# An antibody Fv against Clostridium RnfG

The target was a Clostridium protein annotated as the RnfG subunit of a predicted NADH:ubiquinone oxidoreductase, possibly just one domain of it.

Target sequence: MKLRVIAATLLAATLLVGCGSKASGEKLTGKAEGFGGEVTVEVTVDGDKITDVKAVGDSETDGIGSKAIEELPGKIVEANSADVEVVSGATVTSTAIIDAVKSALESK

Starting Fv: VH: EVQLQQSGTVLARPGASVKMSCEASGYTFTDYLMHWLKKRPGQGLEWIGTIYPRSGSTSYNQRFKGKAKLTAVTSTSTAYMELSSLTNEDSAVYYCTRPLKPRGLDGVLAYWGQGTTLTVSS VL: DIQMTQTTSSLSASLGDRVTISCRASQDIDDYLTWYQQKPDGTVKLLIYYADNLESGVPSRFSGSGSGTDYSLTISNLEQEDVANYFCQQSNKQPYTFGGGTKLEIK

The two are predicted to dock like this:
């Protein structure tokens, strides 16, 4: 009975198939100038749908800009759009992320 | 001393465009956002949008997208606003403002230009 | 958009009075509330930011209070130079929005 942990292997294979399907989206890169330096985003799209956003800004990590980097990717995915609200007090970092996403989407 | 010197009164016809200026001095122009506001008689102030002069990044009030275009020239420390397709509703006093802080309090409008009056008439 | 309401559009008071001007937001603005003074000549001065922080050079007879949706500006010991329009502004969310103002007069 417990020797059929092979069923757990089949379950793991099922999970890998699921991950493979979601990972098949096109990845787009965009850049914009932030407060302290460059902000880079990676946008994953599946057709017209934004499925993932990652934002990196090494010079934006002062606690104020860090909030924008942490929060905006999820908001952009939820809205399926770069047209999201800036993070209060972090307008420069927020607009850099938004502009970088717009740039990525325009590159298709 | 921080100073924001705005361009003079504009008289314009409907359908025209106007470009007004805000020359900054007494601080590092590229470190701070520049906001623009509209004030019509008998109405409250409206926030038009903001520009970060270093990058040219902008954020607009949805009500002014397509109406207003914000630009900045860092070599002259001057911000500009262009208003297009003018109507009587665009007759107002327009202000440029610099925030108190570059971050955290970047919506707190500490320094104001003297305003530019735009009159749109046939 | 967040609506900012100042229900009192004008206020008349005597020299030495204590006056309070109210501002209400249509939703919680997390203390991102600023008070401005506009003098009759049109110049605008920052008085109070982040609900209760007095800007440098502003007389201590000005104070701010409130939280959430309800905010107040208090002027103690009213002076003639305080004749102005007072308006609030929120910066919790763009677009930033302004109260309609309260004109203060000395009778």

The site comprised target E33 on a strand, loop residues including F35, T61, I64 and E85 to A90, and a helical stretch from T91 to D99. Binder residues are marked VH or VL, and numbering is sequential along each chain.

All structures and binding effects described here were computed, not measured. Each trial made substitutions in the incumbent, the best design up to that point, and was compared with it.

## CDR-H3 and the central contacts

Trial 1 combined VH L33E and VH D106E. The leucine had packed on target T91 and V92, while the aspartate lay against G89 and hydrogen-bonded to the side chain and backbone of T91. The pair was predicted to be very harmful, and no reliable pose emerged. Burying a charge beside V92 or lengthening a closely fitted acid could each have been responsible.

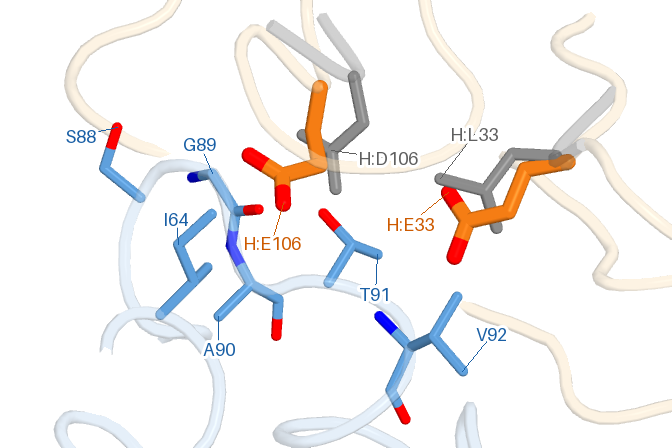
VH L33E and D106E near target G89, T91 and V92, with old side chains gray, new ones orange and target residues blue. These views use one predicted model apiece and draw its polar contacts as dashes; some don't hold up in repeat predictions, and the text doesn't count them.

Trial 2 made VH P102D, replacing a proline that rested on target F35. This alone was predicted to be severely harmful. The model could not place the Fv with confidence, probably because a carboxylate is a poor partner for an aromatic face.

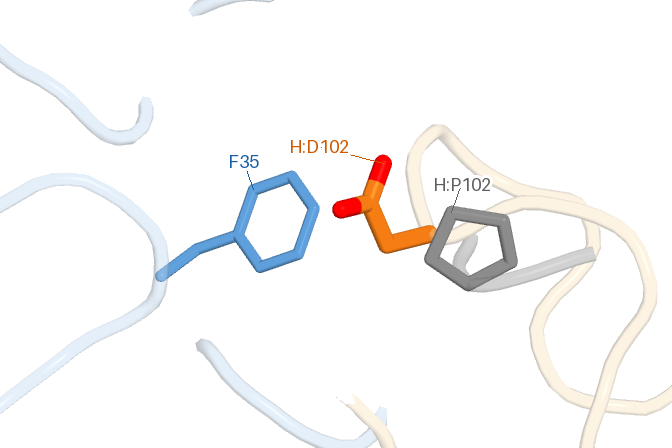
VH P102D beside target F35.

Trial 3 paired VH P102V with VH R103E. Both old residues touched target F35, and the arginine also packed on I64, hydrogen-bonded to T93 and formed a salt bridge with D62. The combination was predicted to be helpful and became the incumbent. Valine kept the F35 contact. Glutamate kept the packing and the T93 bond and added a hydrogen bond to T61, although it gave up the salt bridge and approached the like-charged E60. The new bond may have helped, but neither substitution was tested alone.

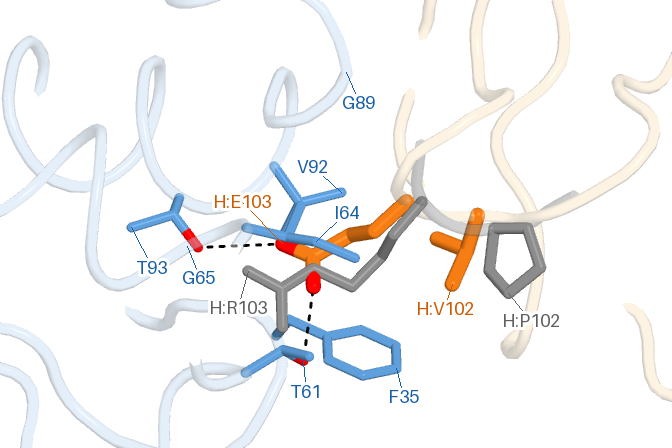
VH P102V and R103E with target F35, T61, I64 and T93.

## CDR-H2, CDR-H3 and CDR-L3

Trial 4 introduced VH T58H and VL Q94N. The threonine only grazed target T95, whereas the glutamine packed on V86 and hydrogen-bonded to T91. The prediction marked this pair as strongly harmful. The histidine found no stable partner, and the shorter asparagine bonded to target S88 instead. VH S57 and S59 gained packing, but VH V102 left target F35, suggesting that the interface had shifted unfavorably.

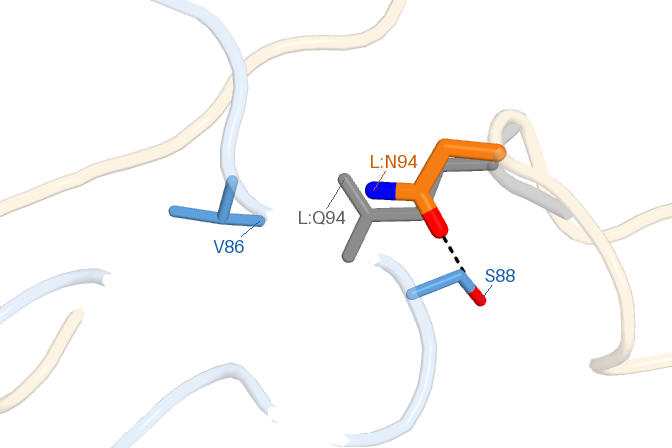
VL Q94N with target V86 and S88.

In trial 5, VH V102E and VH E103N changed both residues on target F35, the second of which also contacted I64, T61 and T93. Together they were predicted to be very harmful. Both still touched F35, and the asparagine retained I64 and T61 but lost the T93 bond. As in trial 2, an acid at VH 102 may have been costly against the ring.

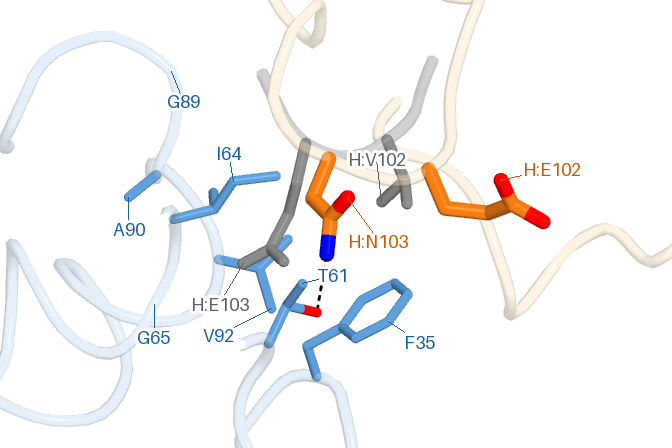
VH V102E and E103N with target F35, T61 and I64.

Trial 6 joined VH R54K, at a residue lying against target E33, with VH E103Y, at the glutamate spanning F35, I64, T61 and T93. A strongly harmful effect was predicted, with no dependable pose. Tyrosine may have been too bulky there, though the lysine could also have contributed.

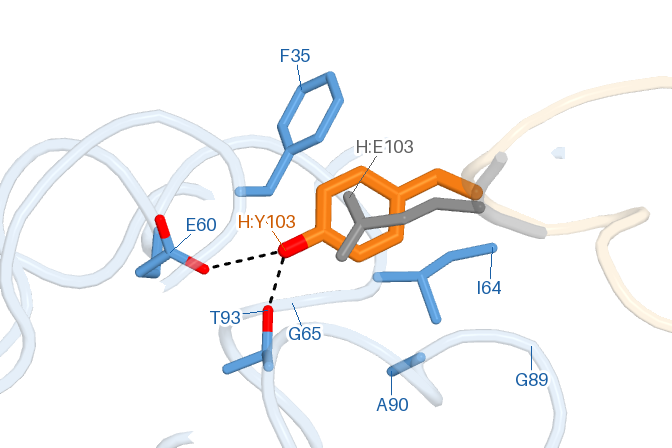
VH E103Y among target F35, E60, I64 and T93.

Trial 7 combined VH D106E with VL K93R. The aspartate had held target G89 and T91, and the lysine had only brushed E85. Although both substitutions preserved charge, they were predicted to be highly harmful, and the binding pose became uncertain. Because trial 1 also contained D106E, the extra methylene was the likelier cause, plausibly pushing the carboxylate out of register with T91. It was never tested alone.

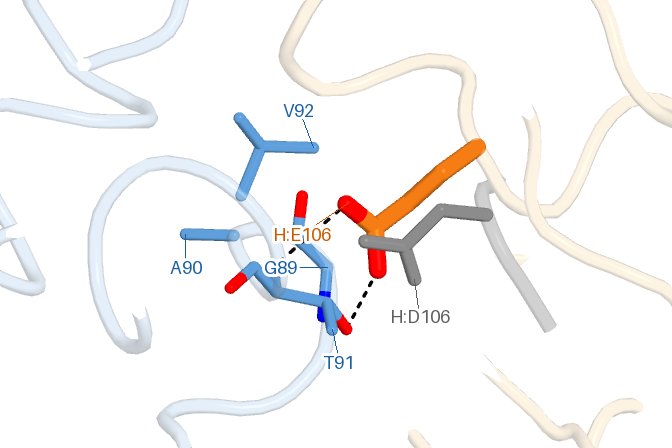
VH D106E beside target G89, A90, T91 and V92.

Trial 8 made VH E103N by itself, again replacing the glutamate that touched target F35, I64, T61 and T93. It was predicted to be harmful, though less so than the pair in trial 5. Asparagine kept T61 and I64 but lost F35 and T93, and the backbone of VL S91 no longer bonded to target S88. The shorter side chain apparently could not span the same surface. The comparison also implied that VH V102E had carried its own cost.

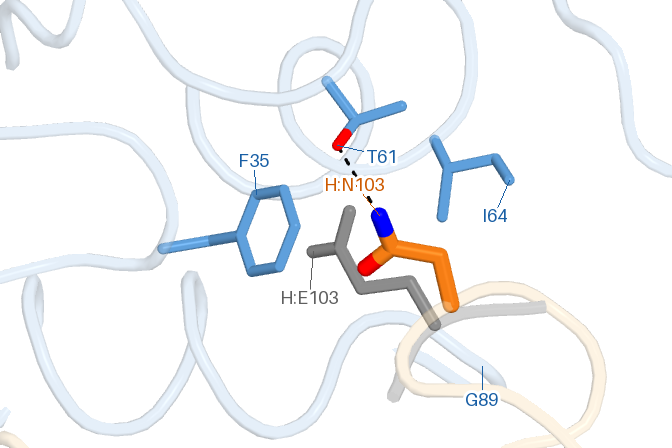
VH E103N with target F35, T61 and I64.

## Around the target's S88 and G89

Trial 9 made VL N92E and VL K93A, at residues in faint contact with target S88 and E85, respectively. The modelled effect was very harmful, leaving no trustworthy pose. Adding an acid and removing a base near E85 may have created repulsion.

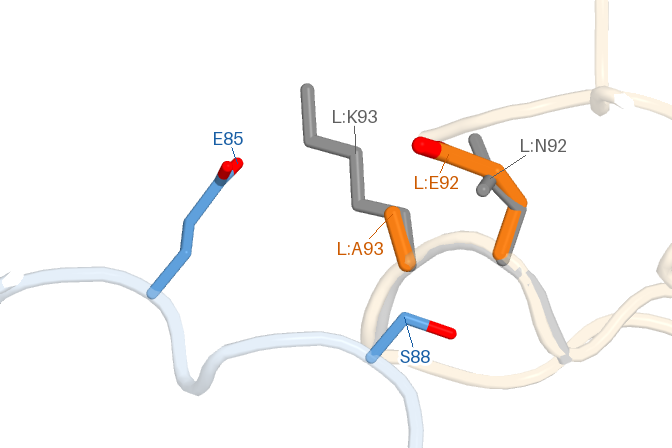
VL N92E and K93A near target E85 and S88.

Trial 10 coupled VH R54Q with VH G104P. The arginine packed on target E33, and the glycine formed a backbone-to-backbone hydrogen bond with G89. This variant was predicted to be harmful. Glutamine stayed on E33, while proline packed on I64 and lost the G89 bond. VH E103 traded target F35 and T61 for A90 and the T93 backbone. Proline lacks an amide hydrogen and restricts the backbone, so it may have reshaped the loop, although its effect was not isolated.

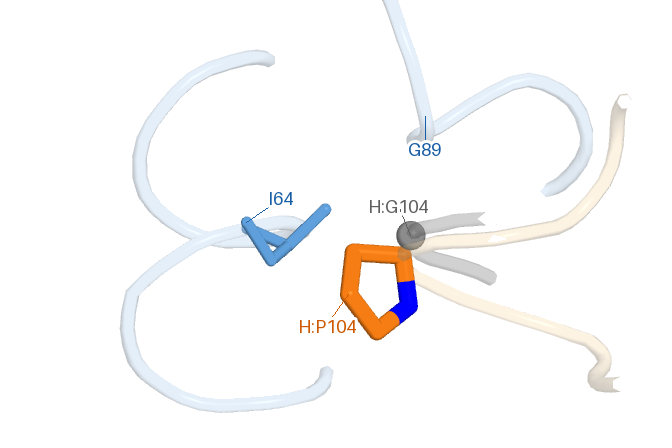
VH G104P with target I64 and G89.

Trial 11 made VL Y32N in CDR-L1, where the tyrosine just skimmed target S88. The substitution was predicted to be very helpful, and the variant took over as incumbent. The asparagine had no persistent target contact, so direct interactions did not explain the gain. Removing a bulky ring may have let neighboring loops settle.

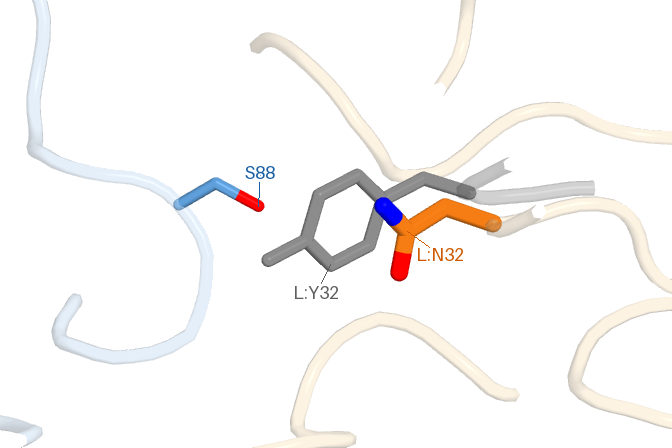
VL Y32N near target S88.

## Around the target's F35 and V92

Trial 12 combined VH Y52F with VH K101E. The tyrosine packed on target V92, and the lysine had no steady partner on the target. Predicted to be helpful, both substitutions passed into the incumbent. Phenylalanine now packed on F35 as well as V92, while the glutamate stayed out of regular contact. Losing the hydroxyl may have suited this nonpolar patch, but an indirect benefit from the charge reversal remained possible.

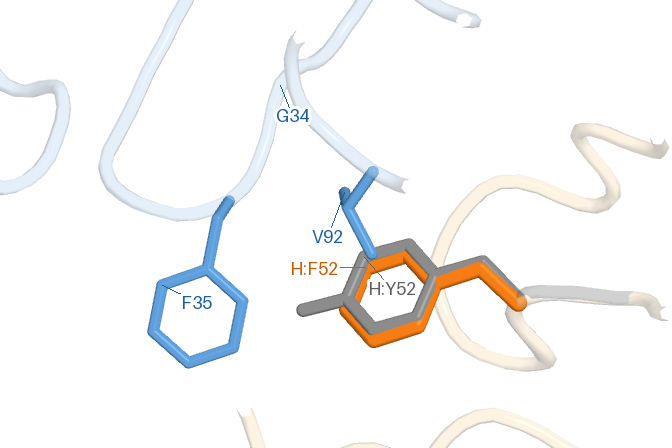
VH Y52F with target G34, F35 and V92.

Trial 13 tried VH F52L and VH E103D. The phenylalanine bridged target F35 and V92, and the glutamate now packed on F35 and I64 and bonded to T61. These shorter replacements were predicted to be severely harmful. Aspartate kept those contacts, but leucine reached only V92. VH R54 gained a salt bridge with target E33, while VL K93 lost its packing on E85. Reduced coverage of F35 was a plausible cause, though the shorter acid may also have fitted less well.

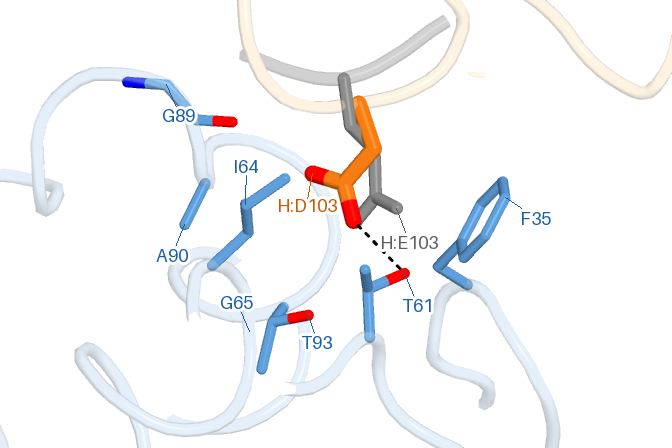
VH E103D with target F35, T61 and I64.

Trial 14 made VH E103S alone, removing the glutamate from target F35, I64 and T61. The prediction was again very harmful. Serine made only glancing contact with I64 and G89, supporting the inference that this position needed reach for both packing and hydrogen bonding.

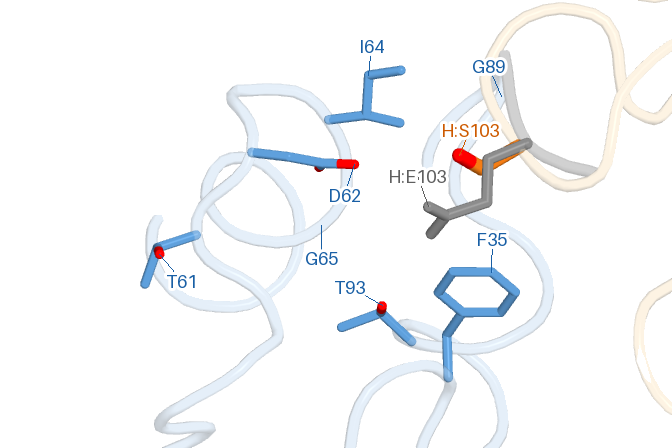
VH E103S with target F35, T61, I64 and G89.

Trial 15 paired VH F52G with VH S55T. The ring had covered target F35 and V92, and the serine lay against E33. The pair was predicted to be strongly harmful and gave no credible pose. Glycine probably left the nonpolar patch uncovered, although threonine's added methyl could also have crowded E33.

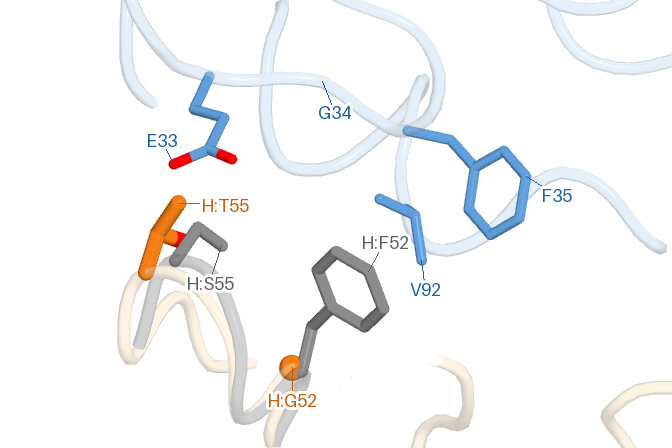
VH F52G and S55T near target E33, F35 and V92.

## The whole interface

The best design was that of trial 12, carrying VH Y52F, K101E, P102V and R103E, plus VL Y32N. It was predicted to be a large improvement on the start, with a confidently modelled interface.

Final Fv: VH: EVQLQQSGTVLARPGASVKMSCEASGYTFTDYLMHWLKKRPGQGLEWIGTIFPRSGSTSYNQRFKGKAKLTAVTSTSTAYMELSSLTNEDSAVYYCTRPLEVEGLDGVLAYWGQGTTLTVSS VL: DIQMTQTTSSLSASLGDRVTISCRASQDIDDNLTWYQQKPDGTVKLLIYYADNLESGVPSRFSGSGSGTDYSLTISNLEQEDVANYFCQQSNKQPYTFGGGTKLEIK

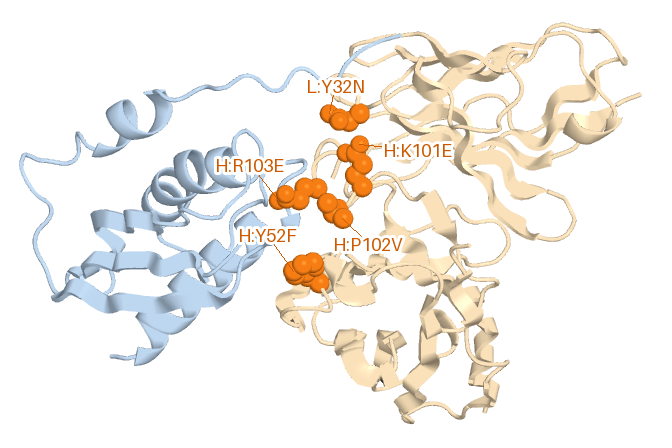
The final complex, with the target pale blue, the binder pale orange and side chains that differ from the start as orange spheres.

The predictions favored nonpolar cover for target F35, T91 and V92, supplied by phenylalanine at VH 52, valine at VH 102 and leucine at VH 33. At VH 103 they favored glutamate, long enough to pack on F35 and I64 while bonding to T61.

The favored design also kept a close polar fit to the target's S88 to T91 stretch, through glycine at VH 104, aspartate at VH 106, the backbone of VL S91 and glutamine at VL 94. At the edges, VH R54 and S55 lay against target E33, VH S57 bonded to T95 and D99, and VL K93 formed a salt bridge with E85. Asparagine was preferred to tyrosine at VL 32.

The predictions argued most directly against an acid at VH 102 and short side chains at VH 103. With less certainty, since these substitutions came in pairs, they also disfavored shrinking VH 52, lengthening VH D106, placing proline at VH 104 and making CDR-L3 more acidic near target E85.